How can a small protein grip a surface that mixes greasy strand side chains, which favour being covered, with polar loops, which need hydrogen-bond partners once water is displaced? That is the problem posed by this site on the acyl-coenzyme A thioesterase PaaI from Candidatus Hydrogenedentes. Every structure and binding effect described here is a computational prediction, not a measurement.

Target sequence: MDLLREYFKGDKLAATLGMTIERIEPGAAVVTMPLAECHQNGLGSAHGGALFSLADFCFAVASNSHGRVAVAINCTISFHRGIRSGVLTATAREIHCGATIAAYIVEITDEQHKSIATFQGQVFRTQNTIEAVLAERKAAGQEKDPD

The starting 94-residue minibinder: GSMVAKPLKQPDPNIYELAVTYTDKDGVTRDYLLILTEDPASAEERGGKIWVDARIQLFDAKGNLLLNIEEPMIEADALKVAKDAAKDSLDIQN

Predicted complex (target, then binder):
Amino acid sequence: MDLLREYFKGDKLAATLGMTIERIEPGAAVVTMPLAECHQNGLGSAHGGALFSLADFCFAVASNSHGRVAVAINCTISFHRGIRSGVLTATAREIHCGATIAAYIVEITDEQHKSIATFQGQVFRTQNTIEAVLAERKAAGQEKDPD
Amino acid sequence: GSMVAKPLKQPDPNIYELAVTYTDKDGVTRDYLLILTEDPASAEERGGKIWVDARIQLFDAKGNLLLNIEEPMIEADALKVAKDAAKDSLDIQN
């Protein structure tokens, strides 16, 4: 799981929006995001795009947790409740992990455990690995552009 | 469930069309069309394997698009990857 935490440090949107990976397990993840001004829509509530981004990041962590790079092929979100403040928690669980396609559900809850949004997503499990991507990042960071 | 994929006539060497028959857990059989399209111009060697950009599409009998994936794949494995993706997608739906 340490490789996965290192891999996901490269997700700039998650970092910008203040997301923290609380837990990673095979096919499962928990991510938190304290709500701030940058997440607000024009009414002062959490933006639907911010909620989608939180669910999507948690989904990415869970779906890549088996060591293969997995890319999203479809995602759907349903919004149940508005929220203005506090810490949001996204919890992803695996519904199915096939040889090539896997499916996940993510629930976003508030500090009172009320359901804020439900997300469903499917990934294509590529033939690339988390380890291979990290090795490529290390080689690229050690290699300076000659010109 | 269970899946059988049979190749169809291939007029283009870079397009693989397969007739898919899927039988769900209740014994109901349905037909699908699986299409794998490879882009030969994208071919690139990585780690001793040839990778190509490829597209996997799965259609139901009414022509609805059920699966649409566009990703690099190892060329030698691409057809197996396409069949596995179709089976996984149909298993999830049933």

The target presents Val71, Ile73, His96, Ile101 and Phe124 on strands, and Gly98, Ala99, Thr100 and Gln127 in loops. Each trial swaps binder residues in the working design, the best so far, and is compared with it.

Q: What is the expected effect of Val81→Gly with Asp84→Thr on binding?

A: They are expected to diminish it greatly. In the binder's helix, Val81 rests against target Phe124 and Asp84 against target Ala99, but the variant cannot be placed reliably. Glycine removes a greasy side chain and tends to loosen helices, though either swap could be responsible. Both are dropped.

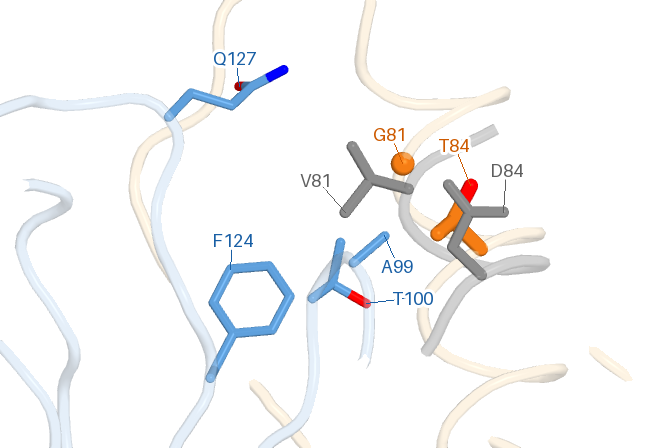
Val81→Gly and Asp84→Thr near target Ala99, Thr100, Phe124 and Gln127, with old side chains gray, new ones orange and target residues blue. Here and below, any dashes link polar atoms that lie close in one sampled model; some don't hold up in repeat predictions, and the text doesn't count them.

Q: Would you expect Asp84→Leu with Asp91→Pro to destabilise the complex?

A: Yes, it is likely destabilised. Binder position 84 shifts from target Ala99 to Thr100, position 91 stops grazing target His96, and binder Ala85 loses target Ile101. Proline may distort the helix, but its effect cannot be separated from leucine's. Neither is kept.

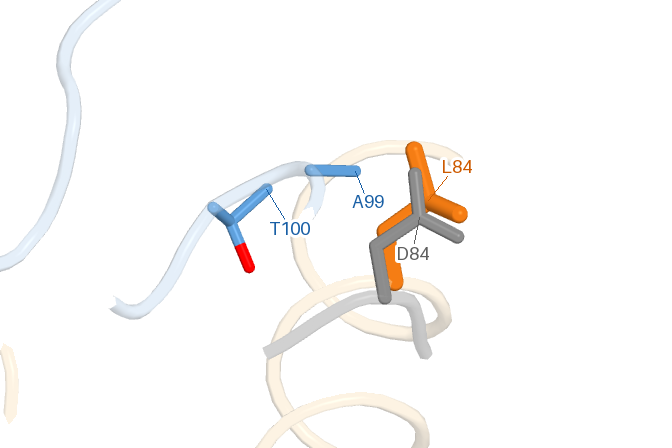
Asp84→Leu beside target Ala99 and Thr100.

Q: With Glu71→Tyr, does the binder become less sticky toward the target?

A: No, it is predicted to become stickier. The binder's Glu71, on a strand, lies against the target's Val71 and Phe124. Tyrosine keeps both and also reaches target Thr126. A ring probably suits this greasy patch better than a carboxylate, which is costly to shield from water. Tyr71 joins the working design.

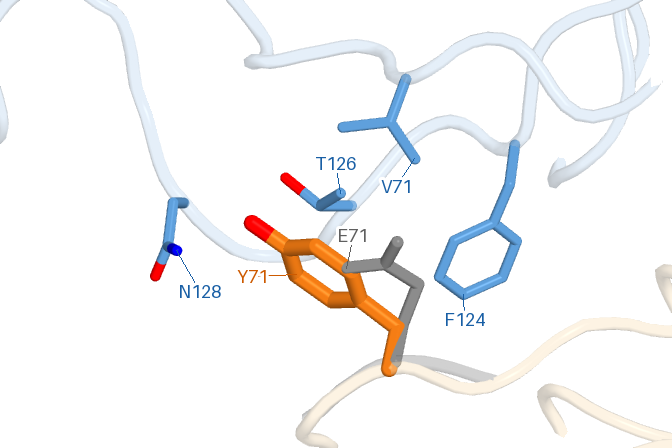
Glu71→Tyr with target Val71, Phe124, Thr126 and Asn128.

Q: Do Met73→Asn and Ala85→Tyr make a better or a worse binder?

A: A much worse one, by prediction. Binder Met73 reaches from its strand to target Phe124, while the helical Ala85 nestles against target Thr100 and Ile101. The variant has no dependable placement. Asparagine may be too polar, tyrosine too bulky, or both, and the pair is discarded.

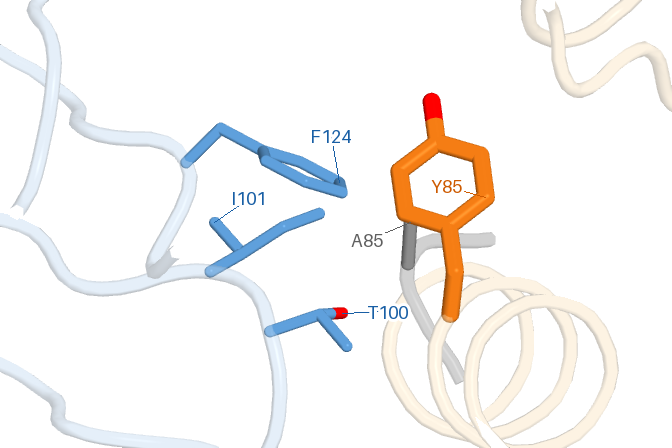
Ala85→Tyr near target Thr100, Ile101 and Phe124.

Q: How should Leu67→Ile with Ile69→Leu affect binding?

A: They are expected to diminish it. On the binder strand, position 69 still meets target Ile73 and Phe124, while position 67 loses only a glancing touch on target Ile73 and Ile101. Such small contact changes explain little, although these isomers branch differently and may fit differently. The original residues stay.

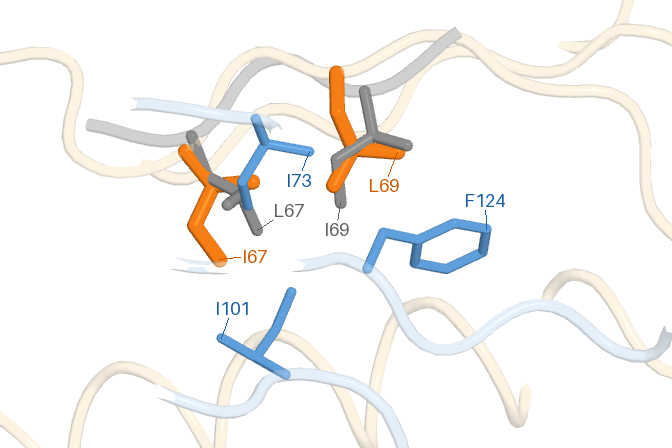
Leu67→Ile and Ile69→Leu with target Ile73, Ile101 and Phe124.

Q: Would Tyr71→Trp destabilise the complex?

A: Yes, it is likely destabilised severely. Binder Tyr71 covers target Val71, Phe124 and Thr126, whereas the tryptophan variant finds no convincing binding arrangement. Both residues are aromatic, so the fused rings are probably too large or wrongly shaped for this spot. Tyrosine stays.

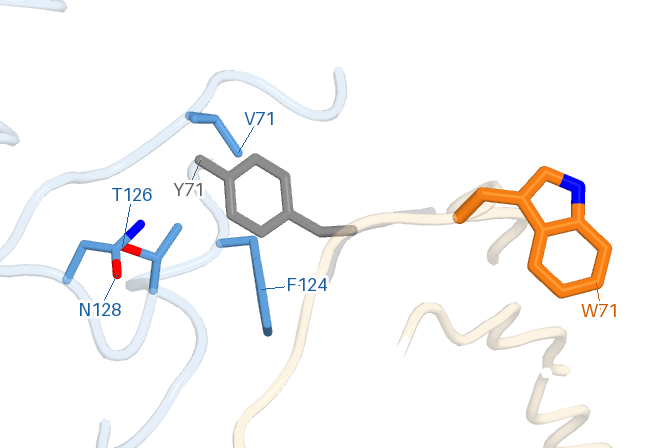
Tyr71→Trp, laid onto the earlier design's pose, with target Val71, Phe124, Thr126 and Asn128.

Q: Do Asp88→Glu and Ile92→Glu leave the binder less sticky?

A: Yes, far less sticky in the model. Binder Asp88, in the helix, hydrogen-bonds to the backbone of target Ala99, Thr100 and Ile101. Glutamate keeps those bonds and adds another to Thr100. Binder position 92 trades its contact with target His96 for a hydrogen bond to target Gln122. Nearby, binder Asp84 loses Ala99, and binder Ala85 exchanges packing against Thr100 for a backbone hydrogen bond.

The added bonds may not repay the lost packing and the cost of bringing another charge into the interface. Neither swap is kept.

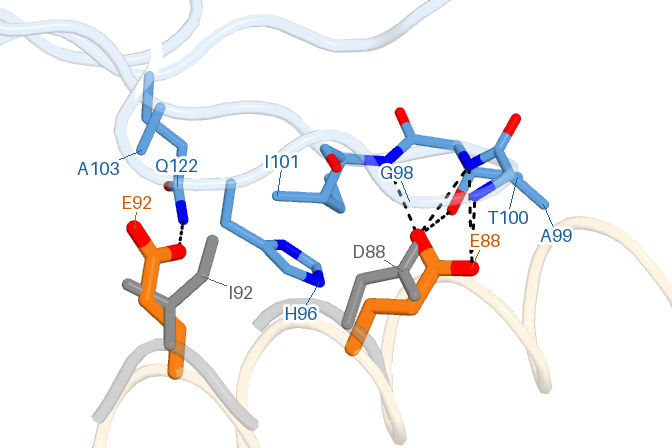
Asp88→Glu and Ile92→Glu with target His96, Ala99, Thr100, Ile101 and Gln122.

Q: Does Asp77→Asn give a better or a worse binder?

A: A far worse predicted binder. Asp77, in the binder's helix, hydrogen-bonds to target Gln127, and with asparagine the complex cannot be modelled with confidence. The two side chains are nearly the same size, which suggests that the carboxylate's charge or its strength as a hydrogen-bond acceptor matters. Aspartate remains.

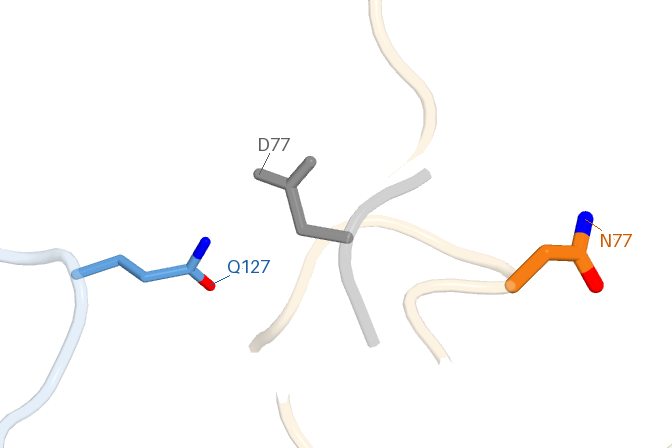
Asp77→Asn, laid onto the earlier design's pose, beside target Gln127.

Q: What effect on binding is expected from Ile74→Tyr with Glu75→Ala?

A: Binding is expected to weaken. Binder strand position 74 keeps its backbone hydrogen bond to target Gln127 but no longer presses against it, and binder Asp77 loses its own bond to that residue. Position 75, in the helix, has no lasting target contact either way. Disruption around Gln127 is the plausible cause, though neither swap is tested alone. Both are dropped.

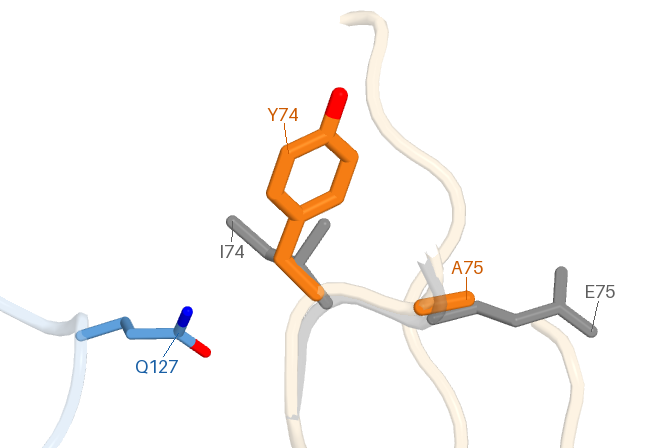
Ile74→Tyr and Glu75→Ala near target Gln127.

Q: Would you expect Asp88→Trp with Asp91→His to destabilise the complex?

A: Yes, it is likely destabilised badly. Binder Asp88 bonds to the target backbone from Ala99 to Ile101, while Asp91 only brushes target His96. The variant has no trustworthy placement. Tryptophan is bulky and cannot accept those hydrogen bonds, making it the likelier culprit, though histidine may contribute. Both aspartates stay.

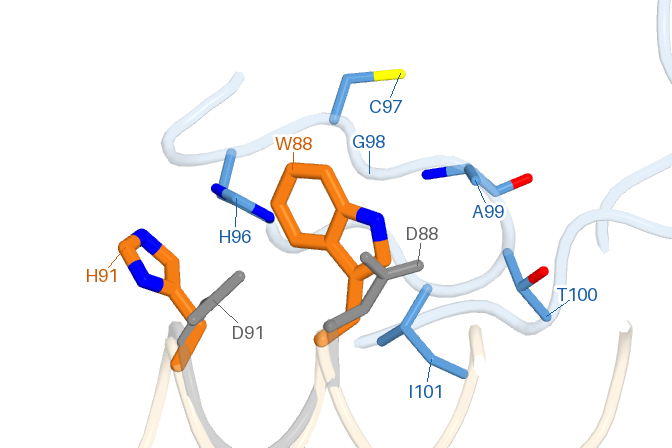
Asp88→Trp and Asp91→His, laid onto the earlier design's pose, along target His96 to Ile101.

Q: With Trp51→Leu and Asp91→Glu, does the binder become less sticky?

A: Yes, it is predicted to be much less sticky. Trp51 extends from a binder strand to lie against target Gln127, a contact leucine fails to hold. Glu91 skims target His96 just as aspartate does. This points to losing the broad ring, without isolating it. The working design is unchanged.

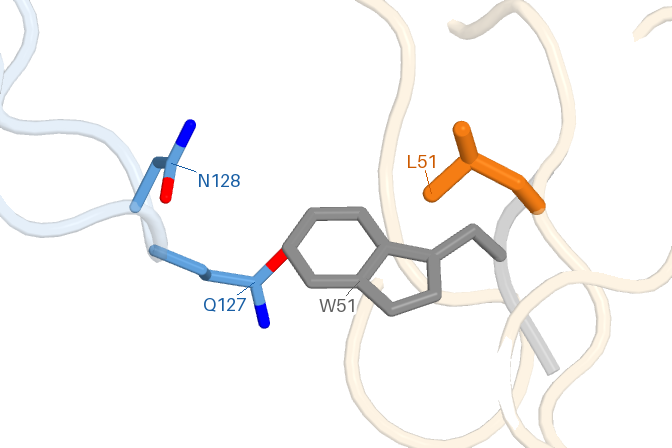
Trp51→Leu near target Gln127 and Asn128.

Q: Do Leu33→Lys and Asp84→Ser make the binder better or worse?

A: Better, according to the prediction. Binder position 84 exchanges contact with target Ala99 for a hydrogen bond to target Thr100, and a small, uncharged hydroxyl group plausibly suits this loop. Strand position 33 makes no sustained target contact before or after, but could act through the binder's fold. Both swaps are carried forward and share the credit.

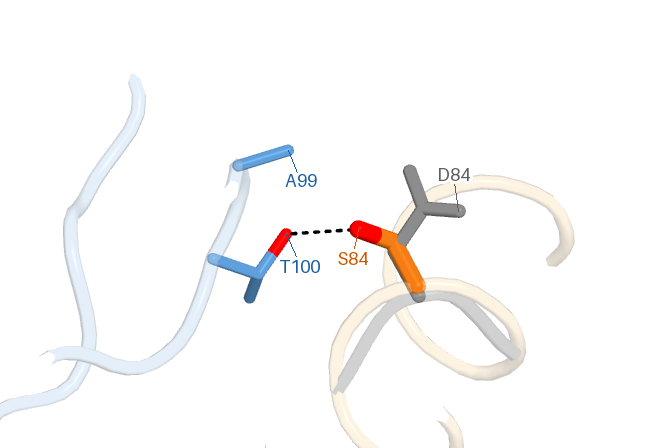
Asp84→Ser beside target Ala99 and Thr100.

Q: What should Asp24→Asn with Val81→Ile do to binding?

A: They are expected to enhance it. Binder Ile81 keeps valine's contact with target Phe124 and also reaches target Gln127, so its extra carbon may fill space between them. Strand position 24 has no stable target contact with either residue, although a contribution cannot be excluded. Both enter the working design.

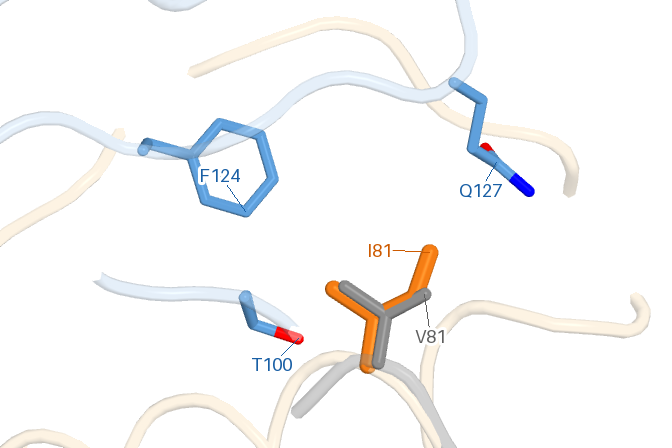
Val81→Ile with target Thr100, Phe124 and Gln127.

Q: Would Val4→Asp destabilise the complex?

A: No, its stability likely stays about the same. Neither residue at this position, on the binder's first strand, engages the target consistently, which probably explains why the added charge matters little. Val4 is retained.

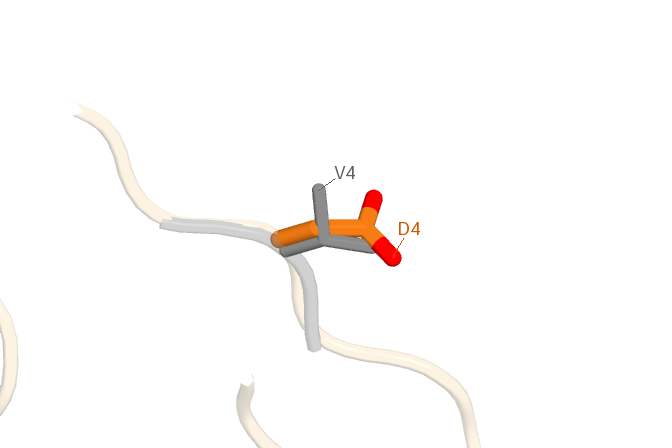
Val4→Asp, with no target residue close enough to be drawn.

Q: Do Ala41→Asp and Tyr71→His make the binder less sticky?

A: No, it is predicted to be about equally sticky. Binder His71 meets target Val71, Phe124 and Thr126, as tyrosine does, while loop position 41 holds no target contact in either form. A single flat ring seems sufficient at binder position 71, although histidine is not tested alone. Neither swap is adopted.

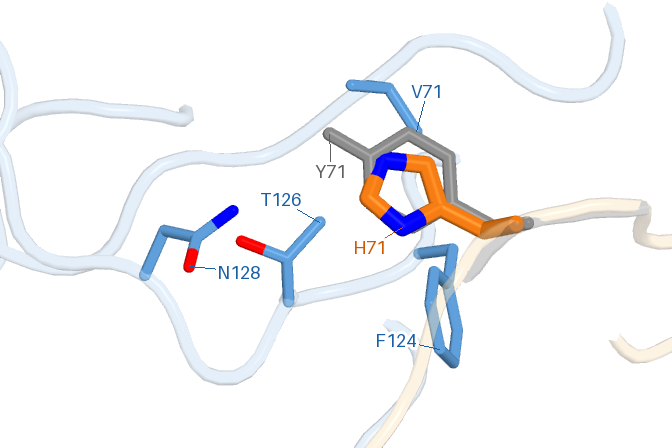
Tyr71→His with target Val71, Phe124, Thr126 and Asn128.

The best design overall carries Asp24→Asn, Leu33→Lys, Glu71→Tyr, Val81→Ile and Asp84→Ser. It is predicted to bind far better than the start, and its interface is modelled with confidence.

Final sequence: GSMVAKPLKQPDPNIYELAVTYTNKDGVTRDYKLILTEDPASAEERGGKIWVDARIQLFDAKGNLLLNIEYPMIEADALKIAKSAAKDSLDIQN

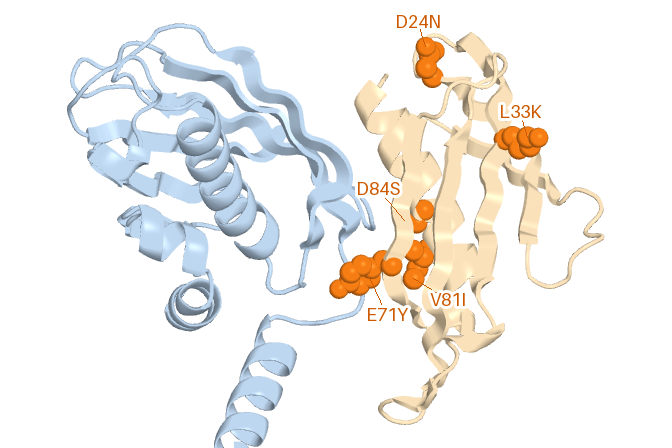
The whole final complex, with the target pale blue, the binder pale orange and side chains that differ from the start as orange spheres.

What does this target want from a binder? Around target Phe124, the predictions favour closely fitted, largely nonpolar side chains: isoleucine at binder positions 69 and 81, and a single ring at 71, either tyrosine or apparently histidine. At target Gln127, they favour the carboxylate of binder Asp77, supported by Trp51 and Ile74. Along target Gly98 to Ile101, they favour compact residues: binder Asp88 bonding to the backbone, Ser84 bonding to Thr100, and Ala85 tucked close. Binder Ile92 completes the interface against target His96 and Ala103.

The predictions most clearly disfavour tryptophan at binder position 71 and asparagine at 77. Paired swaps also argue, less decisively, against glycine or proline in the helix, bulky rings at 74, 85 or 88, a smaller residue at 51, a polar one at 73, and glutamates at 88 and 92 together, even when they add hydrogen bonds.